The binder covered a surface rich in aromatic and basic side chains, formed mostly by the loops and strands of the target, a predicted DNA-binding protein of the MmcQ/YjbR family from an unclassified Fibrobacter.

Target sequence: MGRIRKEVSAITDKFISECFETQIFKRKSANDLIGYAEQKYGDKPEYLWERFPQFAAIRKHENKKWYCLLGTVEKSKVGLKGDEIIEVANFKIVPKELPGLLKKPGYLPAYHMNKKSWATVILDGTVPLTEIKKLLDKSYTLV

Starting minibinder, 63 residues: SKKKEWKKYYKKLKKLMKEYIKKTGDKDYKDEFNFELIFVKELTLKELKKFYEKVKKFIKELQ

A model of the two together, with the target as the first chain:
């Protein structure tokens, strides 16, 4: 199981090692989330795609499964008005909880993930950090 | 043409990943792979072939 995940990532991992020493994310919410994942789980963001350094995955150490996907994206790419660059995080969600979650400000249908089991959170302060931490913790238990 | 050959390998890669998911039951990888298709679409033919062959080799080693 973990060996094919490692090998599939090997092409992307080669690209990562050439890109990384910079802080990509500017928002306090994004950096606090990153710090929380490292403090609680010992997991750091991994920039798996050299040609797309605006995306990072936080993977559970034991199985290398993604429980958080961080990105910087144009608002128009996530169905919002404008060309402003925003920072987002994708989390795995219990599917039956998702419809209620998507009604809340700061939540969007998953960006390029399964929209029945993932959601996108805008990291602009609209969703409180305490709530974002709970989303991260729940996503961790689901993978 | 290189475009046709690219599409051929893209389809082969997707089929190979579906085979992996079916053999292992790794449903979480399905979601990760769907996201990674954004980046696979930007690969050159040479890069796509290399990636496909690497994945194919590792799936064979699981058996």

The binder's second helix made most of the initial contacts. Its Phe35, Ile38 and Phe39 lay against target rings, while Asp28, Asp31, Glu32 and Glu36 met target lysines and tryptophans. Every structure and outcome described here was computed, not measured.

## Trial 1: L43F

Leu43, in a binder loop, only grazed target Arg51. With L43F, predicted binding stayed about level. Phenylalanine made the same marginal contact, so its ring apparently added little. The starting design remained the template, the best design so far and the basis for the next trial.

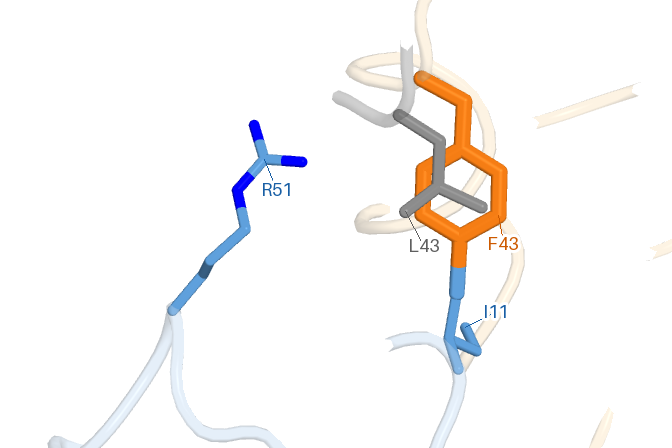
L43F near target Ile11 and Arg51, with the old side chain gray, the new one orange and target residues blue. These views use one predicted model apiece and draw its polar contacts as dashes; the text follows the consensus of the predictions, so the two can differ.

## Trial 2: E32D+F35H+F58Y

Binder Glu32 hydrogen-bonded to the backbone and side chain of target Trp66, and Phe35 nestled among target Trp49, Phe55, Trp66, Leu69, Tyr111, His112 and Met113. Phe58, in the binder's third helix, had no steady partner. The predicted effect of E32D+F35H+F58Y was a far looser hold. The variant could not be placed reliably on the target. A shortened acid or a polar ring in a hydrophobic pocket could be responsible, but neither was tested alone.

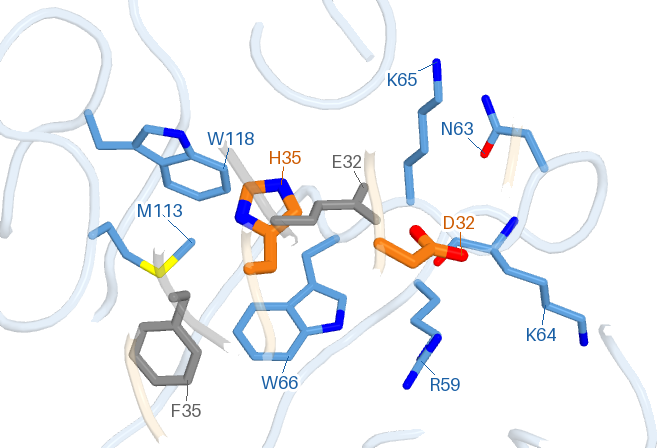
F35H and E32D, with target Lys65, Trp66, Met113 and Trp118.

## Trial 3: D26N

Asp26, in the loop before the binder's second helix, brushed target Lys65. The binder bearing D26N was predicted to stick far worse than the template. Its position on the target became uncertain. Asparagine keeps aspartate's size without its charge, suggesting that the charge mattered more than the light contact implied.

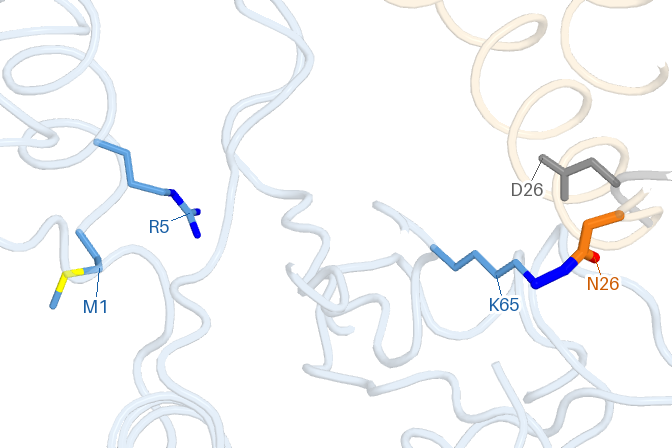
D26N, with target Met1, Arg5 and Lys65.

## Trial 4: D28H

Binder Asp28 formed salt bridges with target Lys65 and Lys92. The D28H replacement enhanced predicted affinity. In a shifted pose, histidine lay against target Lys65, Trp118 and Val143 and hydrogen-bonded to Lys92 and the Trp66 backbone. Binder Tyr29 gained contacts with target Asn63 and Lys65, although binder Phe35 left target Tyr111. The broader contact may have outweighed the lost salt bridges. This variant became the template.

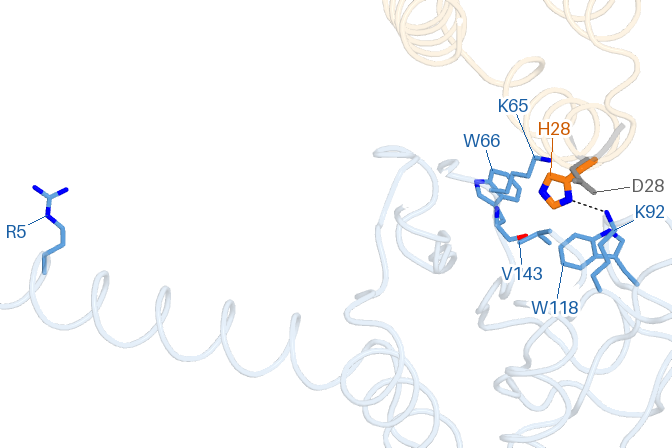
D28H, with target Lys65, Trp66, Lys92, Trp118 and Val143.

## Trial 5: E32D+F35Y+K50R

Binder Glu32 still held target Trp66, Phe35 filled its pocket, and third-helix Lys50 paired with target Glu50. In the E32D+F35Y+K50R variant, the modelled association was far weaker than in the template. No dependable pose emerged. Aspartate may have fallen short of its partner, or the tyrosine hydroxyl may have been costly to bury; the effects could not be separated.

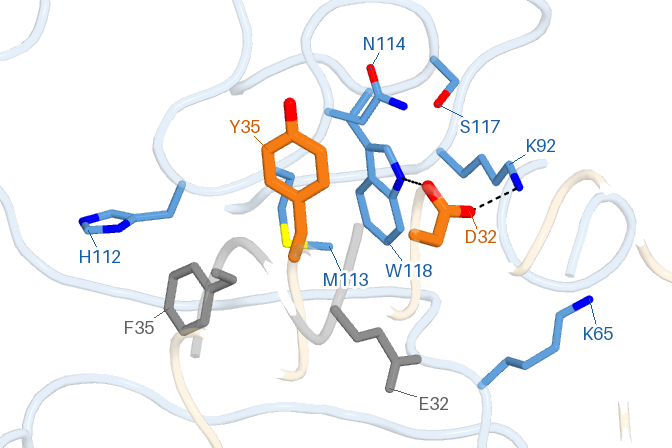
F35Y and E32D, with target Lys65, His112, Met113 and Trp118.

## Trial 6: D26L

In the current template, binder Asp26 formed a salt bridge with target Lys65. Under D26L, computed affinity moved sharply downward. The binding geometry was unresolved. Leucine, like asparagine, cannot offer lysine an opposite charge, a plausible cause of both losses.

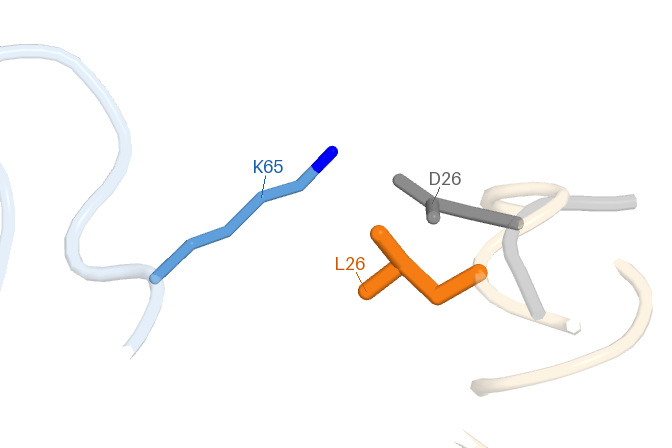
D26L laid onto the template's pose, beside target Lys65.

## Trial 7: E32W+E47D+K50Y

Binder Glu32 contacted target Trp66, while Glu47 and Lys50 of the third helix formed salt bridges with target Arg51 and Glu50, respectively. With E32W+E47D+K50Y, predicted binding went down steeply. No trustworthy contacts could be assigned. Crowding by tryptophan, lost hydrogen bonds and disrupted charge pairs were all possible causes.

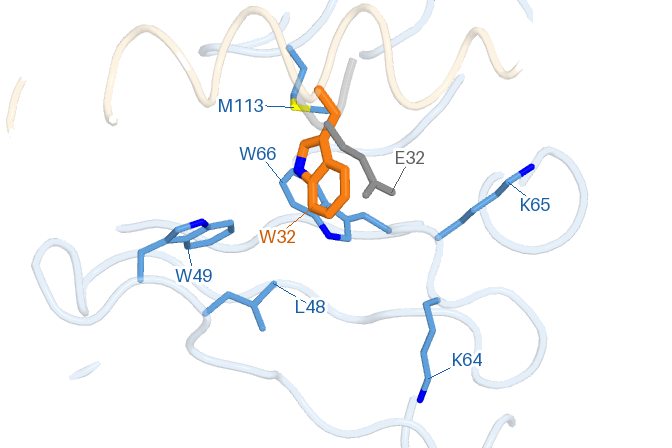
E32W laid onto the template's pose, with target Trp49, Lys65 and Trp66.

## Trial 8: D31A

Binder Asp31 hydrogen-bonded to target Asn114 and Trp118. The expected effect of D31A was a much looser grip. The model found no convincing placement. Alanine's methyl group cannot accept hydrogen bonds, so the replacement probably removed a polar anchor.

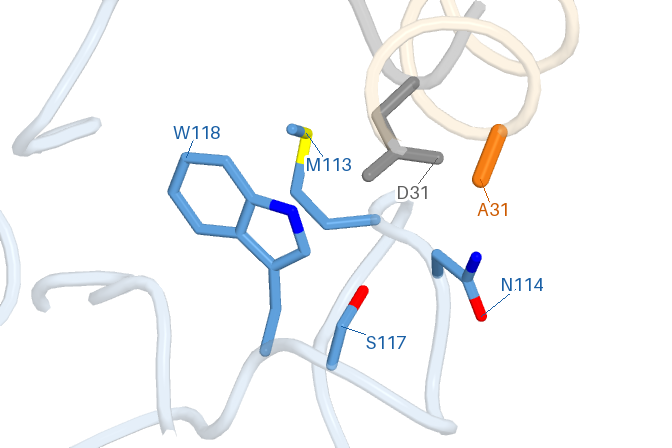
D31A laid onto the template's pose, with target Asn114 and Trp118.

## Trial 9: D26P

This trial again replaced binder Asp26, the loop partner of target Lys65. The binder bearing D26P was computed to adhere far less well than the template. It lacked a well-defined pose. Proline may have strained the loop, but loss of negative charge was common to all three replacements here.

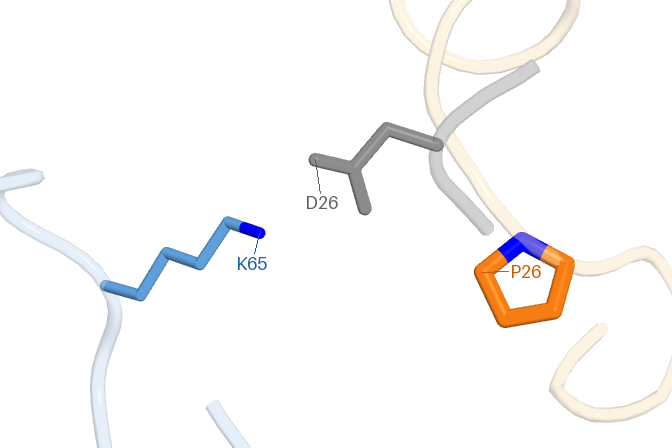
D26P laid onto the template's pose, beside target Lys65.

## Trial 10: F39L

In the template, binder Phe39 rested against target Phe52 and Phe55. The F39L replacement raised predicted affinity. Leucine touched both rings and target Trp49 as well. Binder Leu43 settled against target Arg51 and Phe52, while binder Glu42 lost its backbone hydrogen bond to that arginine. A smaller, branched side chain probably fitted the aromatic cluster more snugly. F39L was carried forward.

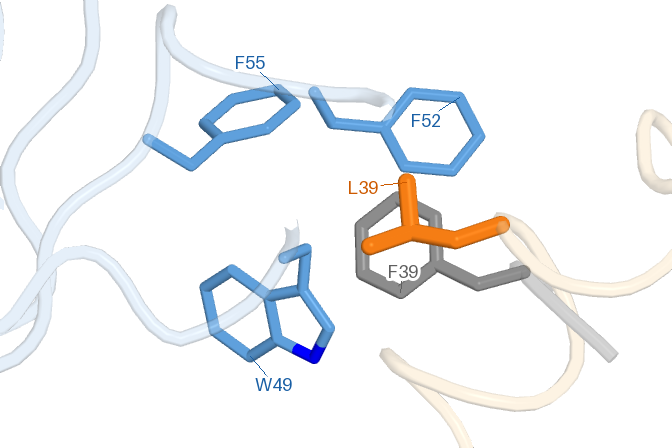
F39L, with target Trp49, Phe52 and Phe55.

## Trial 11: E36D

Binder Glu36 hydrogen-bonded to target Trp49 and lay against both Trp49 and Trp66. In the E36D variant, predicted binding was far weaker than in the template. Aspartate kept the hydrogen bond and gained a salt bridge to target Arg5, but no longer packed against either tryptophan. Binder Lys54 also lost its hydrogen bond to the target's Leu48 backbone. Glutamate's extra methylene apparently supplied packing that a new charge pair could not replace.

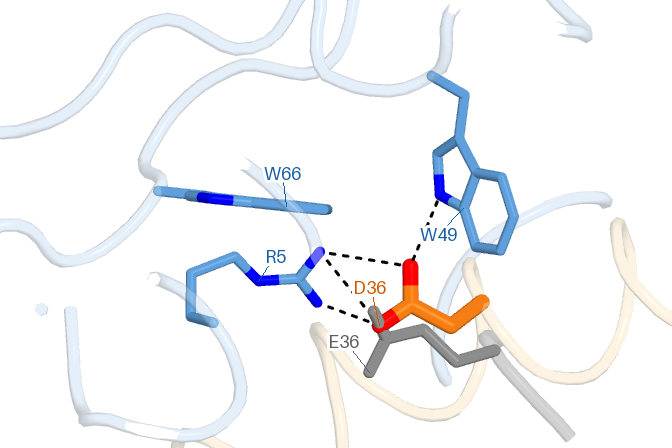
E36D, with target Arg5, Trp49 and Trp66.

## Trial 12: L39M

Binder Leu39 touched target Trp49, Phe52 and Phe55. Under L39M, modelled affinity moved downward. Methionine reached only the two phenylalanines, as Phe39 had just before its replacement. This supported the inference that leucine's advantage involved target Trp49.

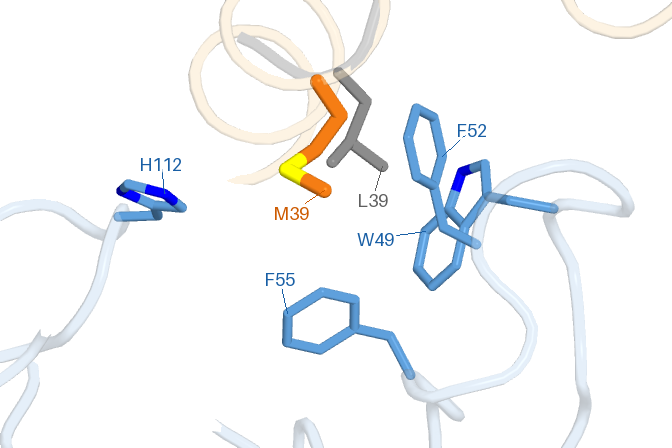
L39M, with target Trp49, Phe52, Phe55 and His112.

## Trial 13: I21V

Ile21, in the binder's first helix, made no lasting contact with the target. With I21V, predicted binding stayed roughly where it was. Valine also lay outside the interface. Binder Glu42 regained its backbone bond to target Arg51 and binder Phe58 lost contact with target Lys64, changes that were perhaps minor or offsetting. The template was kept.

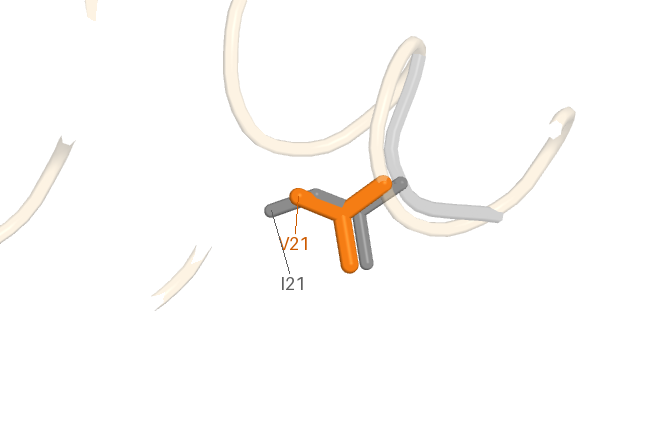
I21V, with no target residue close enough to be drawn.

## Trial 14: E32L+F35L+L43M

Binder Glu32 bonded to target Trp66, Phe35 occupied the aromatic pocket, and Leu43 leaned on target Arg51 and Phe52. The computed effect of E32L+F35L+L43M was a far looser hold. The arrangement of the complex was uncertain. Lost hydrogen bonds at position 32 or an underfilled pocket at 35 seemed plausible, although no single replacement could be blamed.

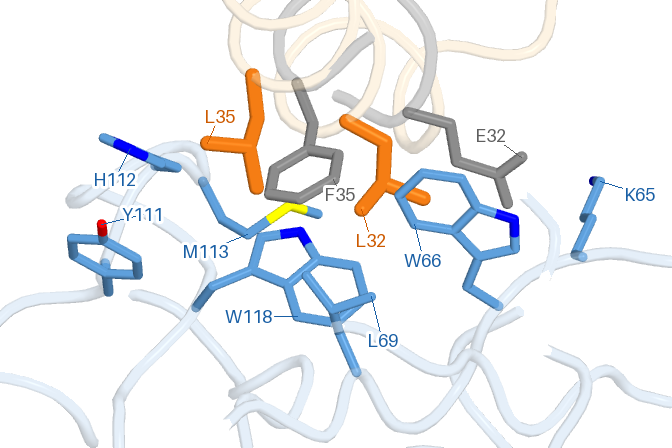
F35L and E32L laid onto the template's pose, with target Trp66, Leu69, His112 and Met113.

## Trial 15: W6Q+Y9A+H28D

Trp6 and Tyr9, in the binder's first helix, had no steady target partners. Binder His28 touched target Lys65, Trp118 and Val143 and hydrogen-bonded to Lys92. The binder bearing W6Q+Y9A+H28D was predicted to stick better than the template, and took its place.

The restored aspartate recovered its salt bridges to target Lys65 and Lys92 while keeping the Val143 contact. Since histidine had been preferred earlier, either the context now suited aspartate or the first-helix replacements helped in a way the contacts did not explain.

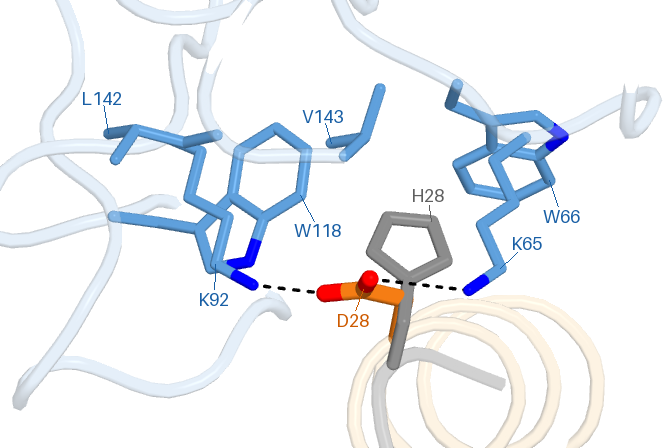
H28D, with target Lys65, Lys92, Trp118 and Val143.

## Trial 16: F51H

Phe51, in the binder's third helix, lay against target Trp49. The F51H replacement was about neutral for predicted affinity. Histidine only skimmed that tryptophan, and binder Glu36 lost its hydrogen bond to it, while binder Phe35 regained target Tyr111. The losses were apparently small or compensated. The template was unchanged.

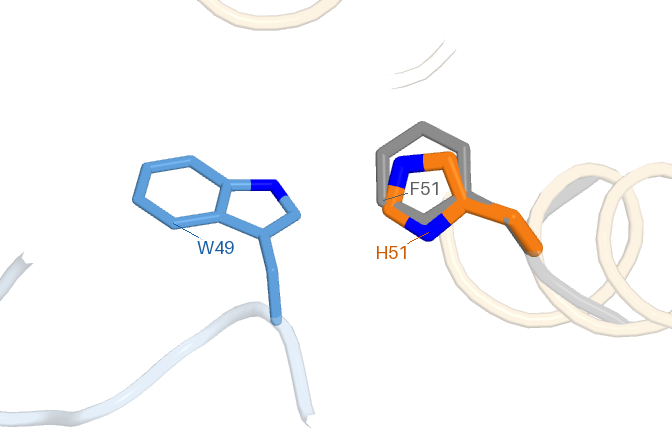
F51H beside target Trp49.

## The resulting design

The best design came from trial 15 and was predicted to bind far better than the start. It carried W6Q+Y9A+F39L, position 28 having returned to aspartate, and its interface was modelled with confidence.

Final sequence: SKKKEQKKAYKKLKKLMKEYIKKTGDKDYKDEFNFELILVKELTLKELKKFYEKVKKFIKELQ

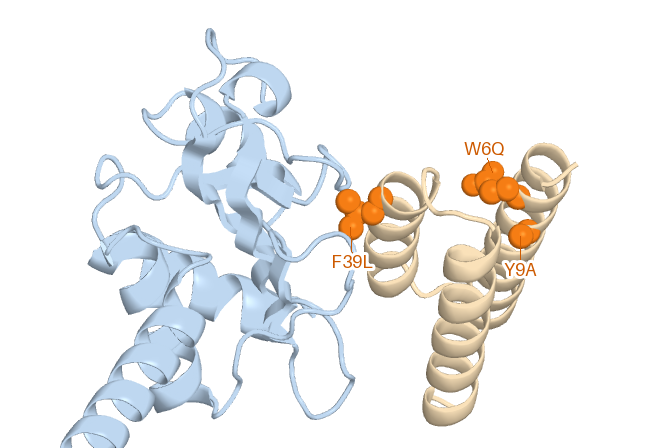
The whole final complex, with the target pale blue, the binder pale orange and side chains that differ from the start as orange spheres.

The predictions favored a helix that set hydrophobic side chains among the target's rings and acids beside its lysines and hydrogen-bond donors. Single replacements gave the clearest preferences in the binder: Asp26 near target Lys65, Asp31 for target Asn114 and Trp118, and Glu36, long enough to lie against target Trp49 and Trp66. At position 39, leucine was preferred to both phenylalanine and methionine. Position 28 accommodated aspartate or histidine, each engaging target Lys65 and Lys92.

Binder Glu32, bonded to target Trp66, and Phe35, in the aromatic pocket, also appeared worth keeping, although they were changed only in combinations. Binder positions 21, 43 and 51 each tolerated a replacement without gain. The predictions argued against neutralizing Asp26, truncating Asp31 or shortening Glu36, even where shortening brought a new salt bridge.